# Designing a nanobody against ribosomal protein bS18

The site on small ribosomal subunit protein bS18 poses a problem of mixed charge. Its loops and helices are crowded with arginine and lysine, yet aspartates lie among them, and prolines and leucines add nonpolar patches.

Target sequence: MPPRKLDRKPQKPRPNPLDQAKITYIDYKDTDLLRKFISDRGKIRSRRVTRITAQQQRQVSRAIKNAREMALLPYVSK

Starting nanobody: QVQLVESGGGLVQPGGSLRLSCAASGFTDKGYFINWVRQPPGKGLEWVSDITSQGTGKTYVDSVEGRFTIIRDNDKKMVYLQMTSLKTEDTAVYYCAKDDFDFGDFYFWHEGQGTQVTVSS

All structures and outcomes here are computed rather than measured, so every binding effect is a prediction. Residues are numbered sequentially along each chain, not by an antibody scheme, and all mutations are in the binder.

## Round 1: G31K+G104D

G31K+G104D seems to enhance predicted affinity and is carried forward. In CDR1, Gly31 has no steady contact, whereas Lys31 rests against target Arg35 despite their like charges. In CDR3, Gly104 hydrogen-bonds through its backbone to target Arg48, while Asp104 only grazes Arg48 and Val49. Binder Phe106 leaves target Arg51. An acid may suit these basic surroundings, but neither mutation can be credited alone.

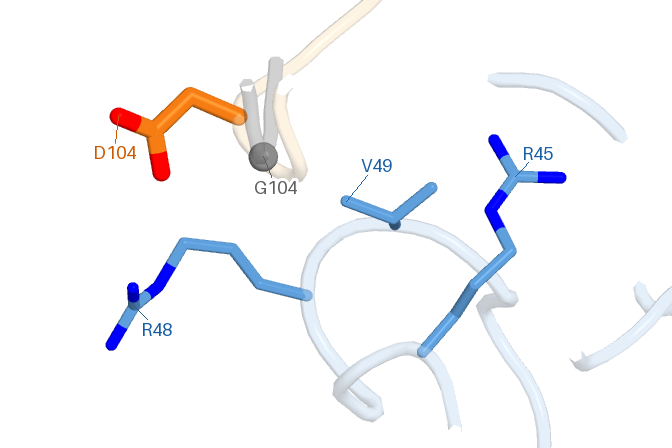
G104D near target Arg45, Arg48 and Val49, with the old side chain gray, the new one orange and target residues blue. Here and below, any dashes link polar atoms that lie close in one sampled model; the text counts only contacts that most of the models share.

## Round 2: T52N+D99R

Against the running best, T52N+D99R likely loses heavily on predicted binding and is discarded. Beforehand, binder Thr52 in CDR2 hydrogen-bonds to target Asp32, and binder Asp99 forms a salt bridge with target Arg14. The variant cannot be placed reliably. Repulsion between the two arginines is plausible, though Asn52 may contribute.

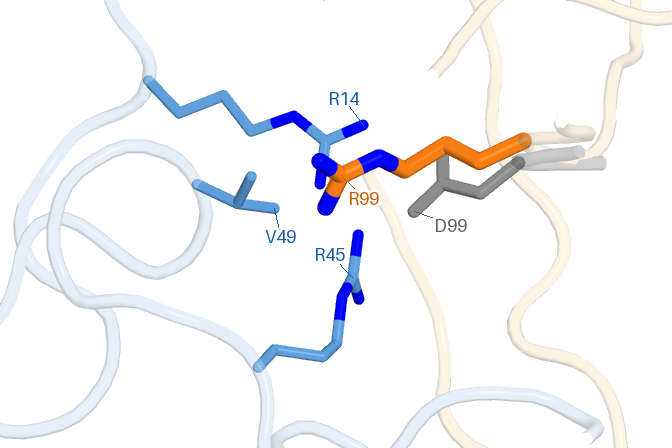
D99R laid onto the earlier design's pose, with target Arg14, Arg45 and Val49.

## Round 3: W109D

What is modeled here is W109D, and it appears to enhance binding, so it is kept. Binder Trp109 lies against target Arg4, while Asp109 meets target Pro2. Among other shifts, binder Asp105 gains a salt bridge to target Arg14, and binder Leu45 and Phe101 reach target Lys9 and Lys36, respectively. The benefit may come from this wider resettling.

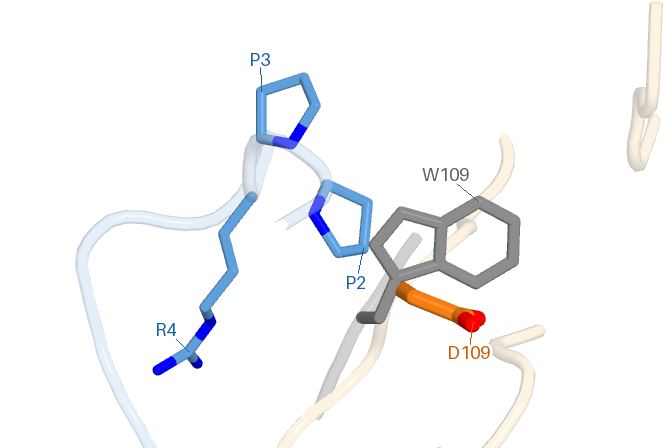
W109D beside target Pro2, Pro3 and Arg4.

## Round 4: D50K+D104Y

D50K+D104Y seems to diminish predicted affinity sharply and is dropped. Binder Asp50 pairs with both target Arg14 and Lys36, whereas binder Asp104 only brushes target Lys9. No dependable pose emerges for the variant. A lysine between two cations is the likelier cause, although the tyrosine is not tested separately.

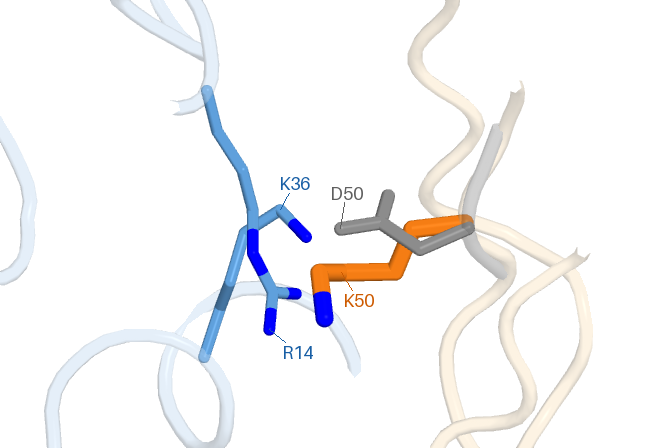
D50K laid onto the earlier design's pose, with target Arg14 and Lys36.

## Round 5: F103K

Against the running best, F103K likely wins on predicted binding and is retained. Neither side chain at binder position 103 holds a steady contact, so local contacts do not explain the gain. Elsewhere, binder Thr59 meets target Pro15, and the binder's Phe101 backbone gains a hydrogen bond to target Asp40.

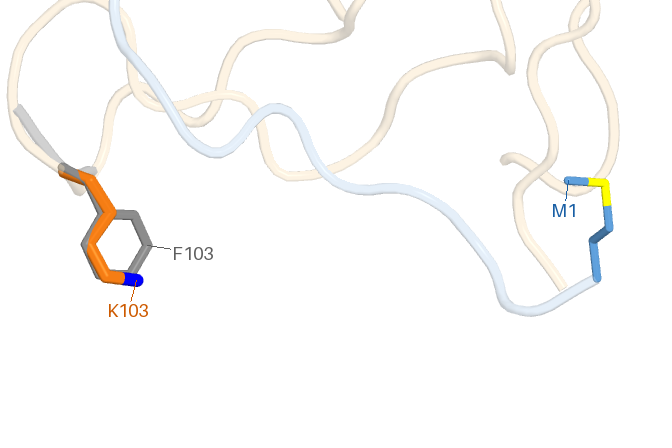
F103K with target Met1.

## Round 6: D102K

As modeled, D102K appears to impair binding and is rejected. Binder Asp102 hydrogen-bonds to the backbone of target Asp40 and Arg41, despite the nearby like charge. Lys102 merely leans on Asp40, and binder Phe101 also loses its hydrogen bond to that residue. Accepting backbone hydrogen bonds probably matters more here than offering an opposite charge.

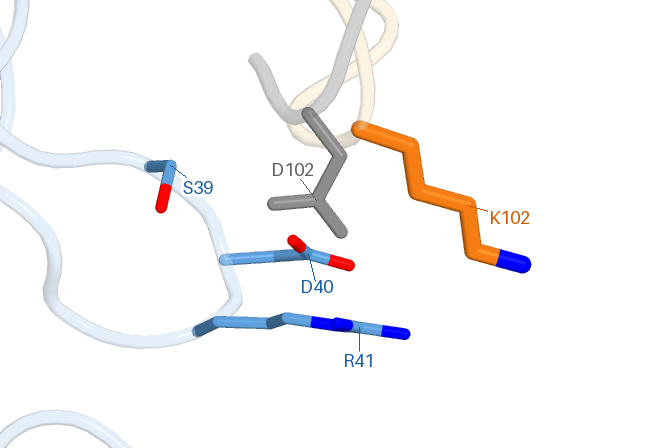
D102K beside target Ser39, Asp40 and Arg41.

## Round 7: T52S+F106D

T52S+F106D seems to lower predicted affinity greatly and is not kept. Binder Ser52 preserves the hydrogen bond to target Asp32. Binder Phe106 covers target Lys9, Pro10, Pro13 and Arg14, and Asp106 exchanges this packing for salt bridges to target Arg14 and Arg51. Ion pairs may be a poor substitute for a ring against prolines, though the serine could share the cost.

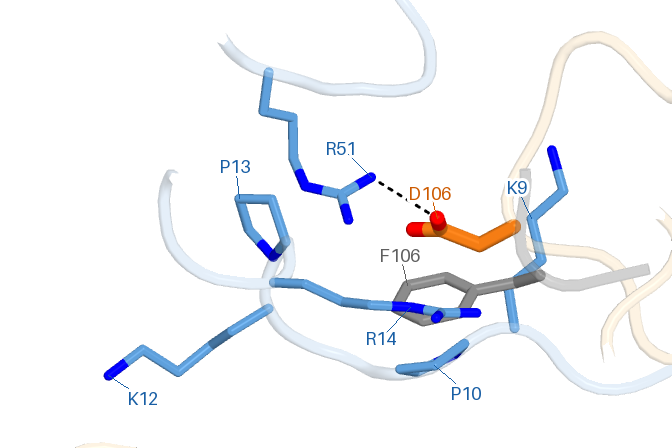
F106D with target Lys9, Pro10, Pro13, Arg14 and Arg51.

## Round 8: T56S

Against the running best, T56S likely ties on predicted binding, and Thr56 stays. Binder Ser56 keeps the side-chain and backbone hydrogen bonds to target Asp32 and adds one to target Asp30. The threonine methyl group therefore looks dispensable here.

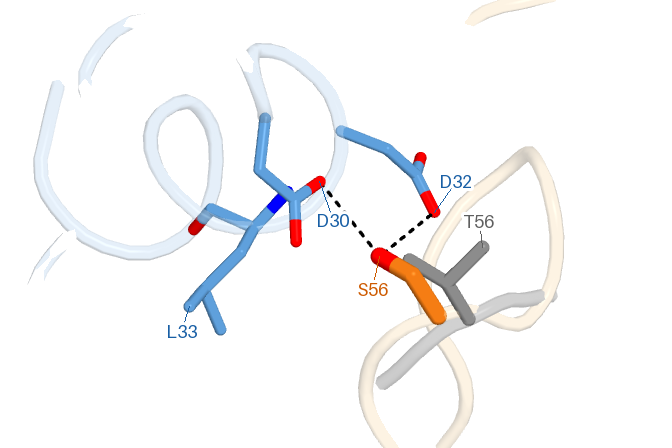
T56S beside target Asp30, Asp32 and Leu33.

## Round 9: T52S+D102K

The modeled pair is T52S+D102K, and it appears to impair binding severely, so it is discarded. Binder Ser52 still bonds to target Asp32, but binder Lys102 forfeits the bonds to the target's Asp40 and Arg41 backbone. The loss exceeds that of D102K alone on the same background, suggesting that Thr52 supplies more than a hydroxyl.

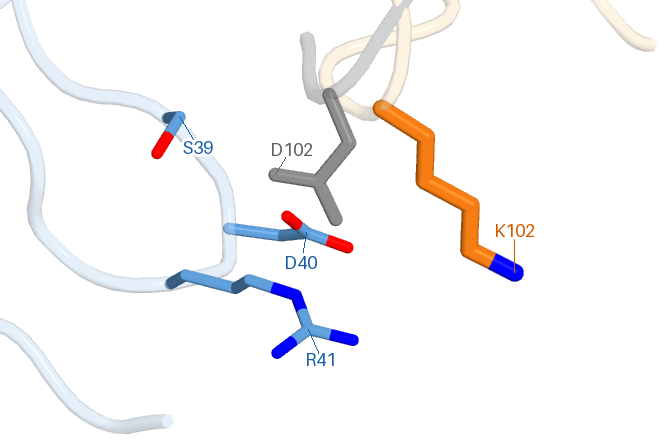
D102K with target Ser39, Asp40 and Arg41.

## Round 10: Q54V+F106D

Q54V+F106D seems to diminish predicted affinity steeply and is dropped. Like Gln54, binder Val54 touches target Asp32 and bonds to it through the backbone. Binder Asp106 pairs with target Arg14 but gives up the ring's contacts with target Lys9, Pro10 and Pro13. Lost packing is again the suspected cause, although F106D is not isolated.

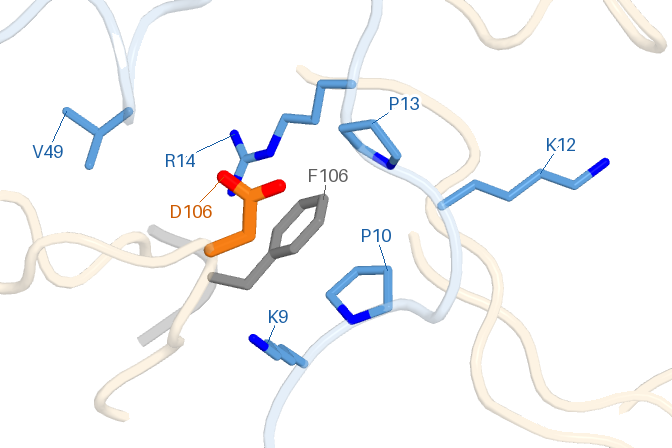
F106D with target Lys9, Pro10, Pro13, Arg14 and Val49.

## Round 11: Q54V+D105S

Against the running best, Q54V+D105S likely loses by a wide margin on predicted binding and is rejected. Binder Val54 again maintains the contacts with target Asp32. Binder Asp105 forms a salt bridge with target Arg14 and sits against target Val49, whereas Ser105 only skims Val49. The missing charge may be responsible, but a cost from Val54 cannot be excluded.

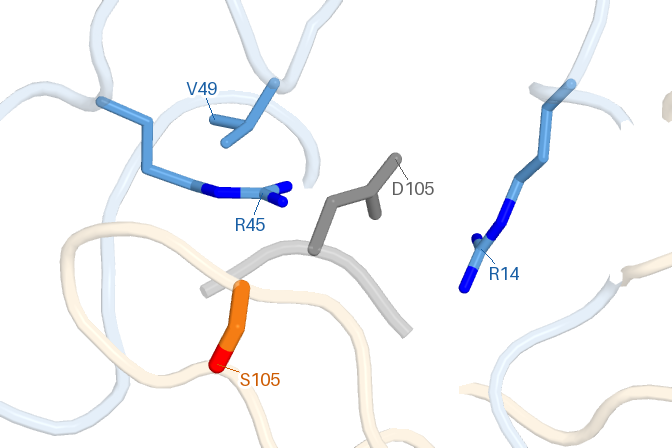
D105S near target Arg14, Arg45 and Val49.

## Round 12: F33M+G57L

When modeled, F33M+G57L appears to enhance binding, and both mutations are carried forward. Binder Phe33 contacts target Arg35 and Lys36, while Met33 keeps only Lys36. Binder Gly57 hardly reaches target Asp32, whereas Leu57 also settles on Lys36. Binder Ser53 loses its side-chain bond to Asp32. Two nonpolar side chains may suit the lysine's aliphatic stem, but their separate effects are unknown.

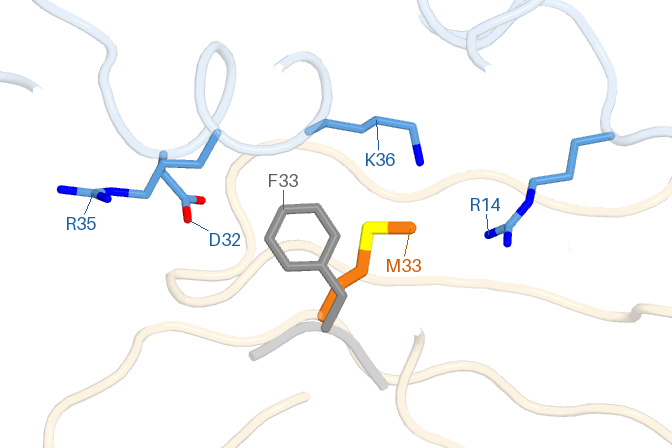
F33M with target Arg14, Asp32, Arg35 and Lys36.

## Round 13: T52H

T52H seems to weaken predicted affinity drastically, so Thr52 remains. Binder His52 abandons target Asp32, bonding instead to the backbone of target Arg35 and pressing against Arg35 and Lys36. Binder Ser53 also loses its backbone bond to Asp32. The ring is probably too bulky for the loop that cups this carboxylate.

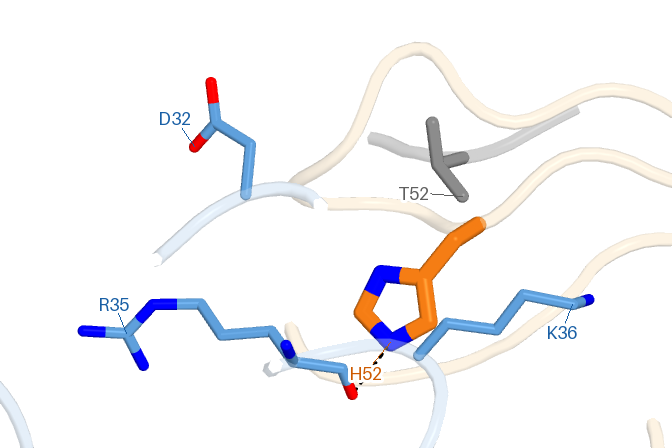
T52H beside target Asp32, Arg35 and Lys36.

## Round 14: T59Y+D105F

Against the running best, T59Y+D105F likely loses badly on predicted binding and is set aside. Binder Thr59 touches target Pro15 and Pro17, while Tyr59 spreads over target Pro17, Gln20, Ala21 and Lys36. Binder Phe105 meets target Lys5, giving up the aspartate's contacts with target Arg14 and Val49. As in round 11, losing the Arg14 salt bridge is a plausible but unisolated cause.

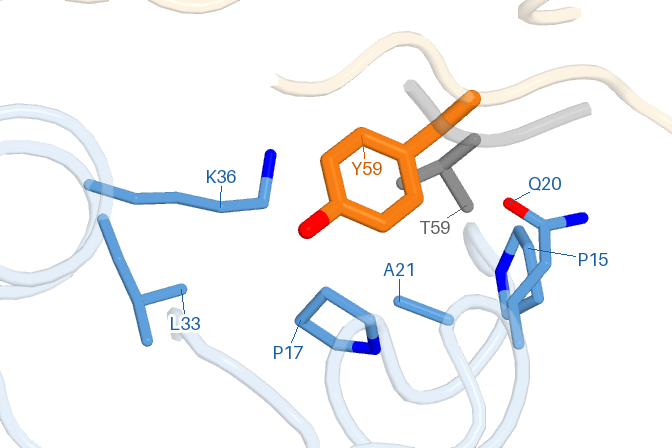
T59Y with target Pro15, Pro17, Gln20, Ala21 and Lys36.

## Round 15: T52S+D102S

In the model, T52S+D102S appears to impair binding and is not adopted. Binder Ser52 retains its bond to target Asp32. Binder Ser102 loses the bonds to the target's Asp40 and Arg41 backbone and a salt bridge to Arg41. Binder Asp104 and Asp105 also lose salt bridges, to target Lys9 and Arg14 respectively. CDR3 may loosen without Asp102, though Ser52 may add to the loss.

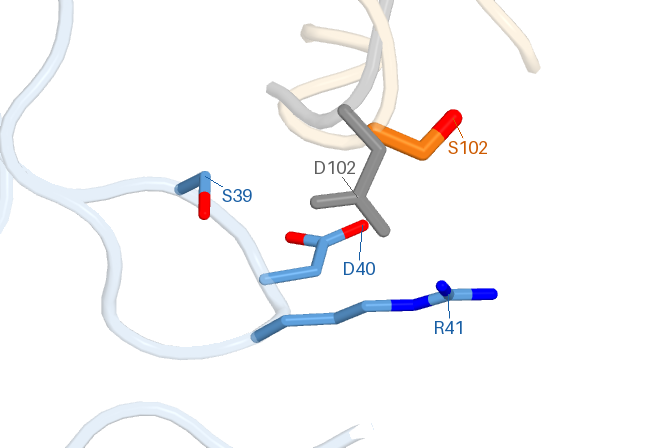
D102S beside target Ser39, Asp40 and Arg41.

## Round 16: G55I+D102E

G55I+D102E seems to diminish predicted affinity and is discarded. Binder Ile55 keeps the glycine's backbone bond to target Asp32. Binder Glu102 preserves the charge but holds none of the aspartate's contacts with target Asp40 and Arg41. The extra methylene probably misplaces the carboxylate, although the isoleucine could also strain its loop.

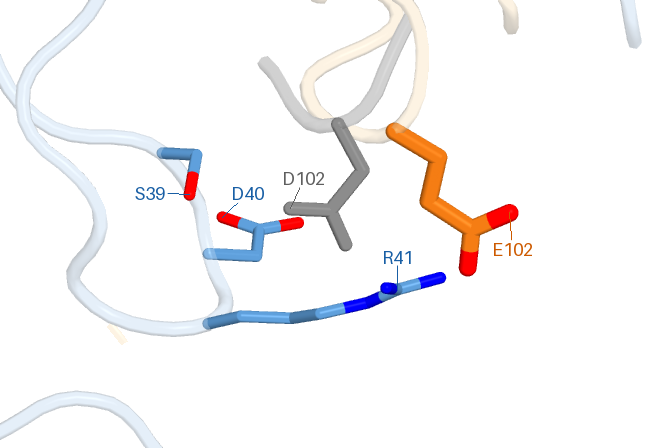
D102E with target Ser39, Asp40 and Arg41.

## The resulting design

The overall best carries G31K+F33M+G57L+F103K+G104D+W109D. It is predicted to bind far better than the starting nanobody, and its interface is modeled with confidence.

Final sequence: QVQLVESGGGLVQPGGSLRLSCAASGFTDKKYMINWVRQPPGKGLEWVSDITSQGTLKTYVDSVEGRFTIIRDNDKKMVYLQMTSLKTEDTAVYYCAKDDFDKDDFYFDHEGQGTQVTVSS

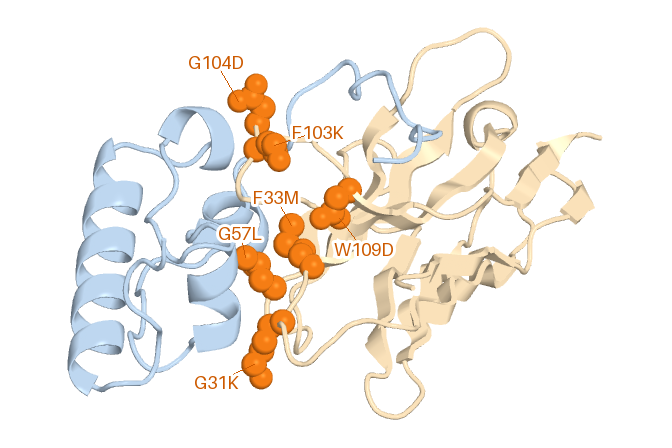
The whole final complex, with the target pale blue, the binder pale orange and side chains that differ from the start as orange spheres.

## What the target asks of a binder

The predictions favor precisely placed acids. Binder Asp50, Asp99 and Asp105 converge on target Arg14, with Asp50 also reaching target Lys36. Binder Asp104 ends up paired with target Lys9 and Arg48. At binder position 102, the short aspartate appears to fit the backbone of target Asp40 and Arg41.

Target Asp32 calls for hydrogen-bond donors, supplied by the binder's backbone at 53 to 56 and by small hydroxyl side chains, preferably threonine at 52 and either threonine or serine at 56. Nonpolar packing completes the favored interface, with binder Phe106 and Trp47 on the target's proline-rich loop, and binder Met33 and Leu57 on target Lys36.

The predictions disfavor histidine at binder position 52 and replacement of Asp102. Less certainly, because the evidence comes from paired mutations, they also disfavor cations at 50 or 99, removal of the acid at 105, and trading the ring at 106 for a charge.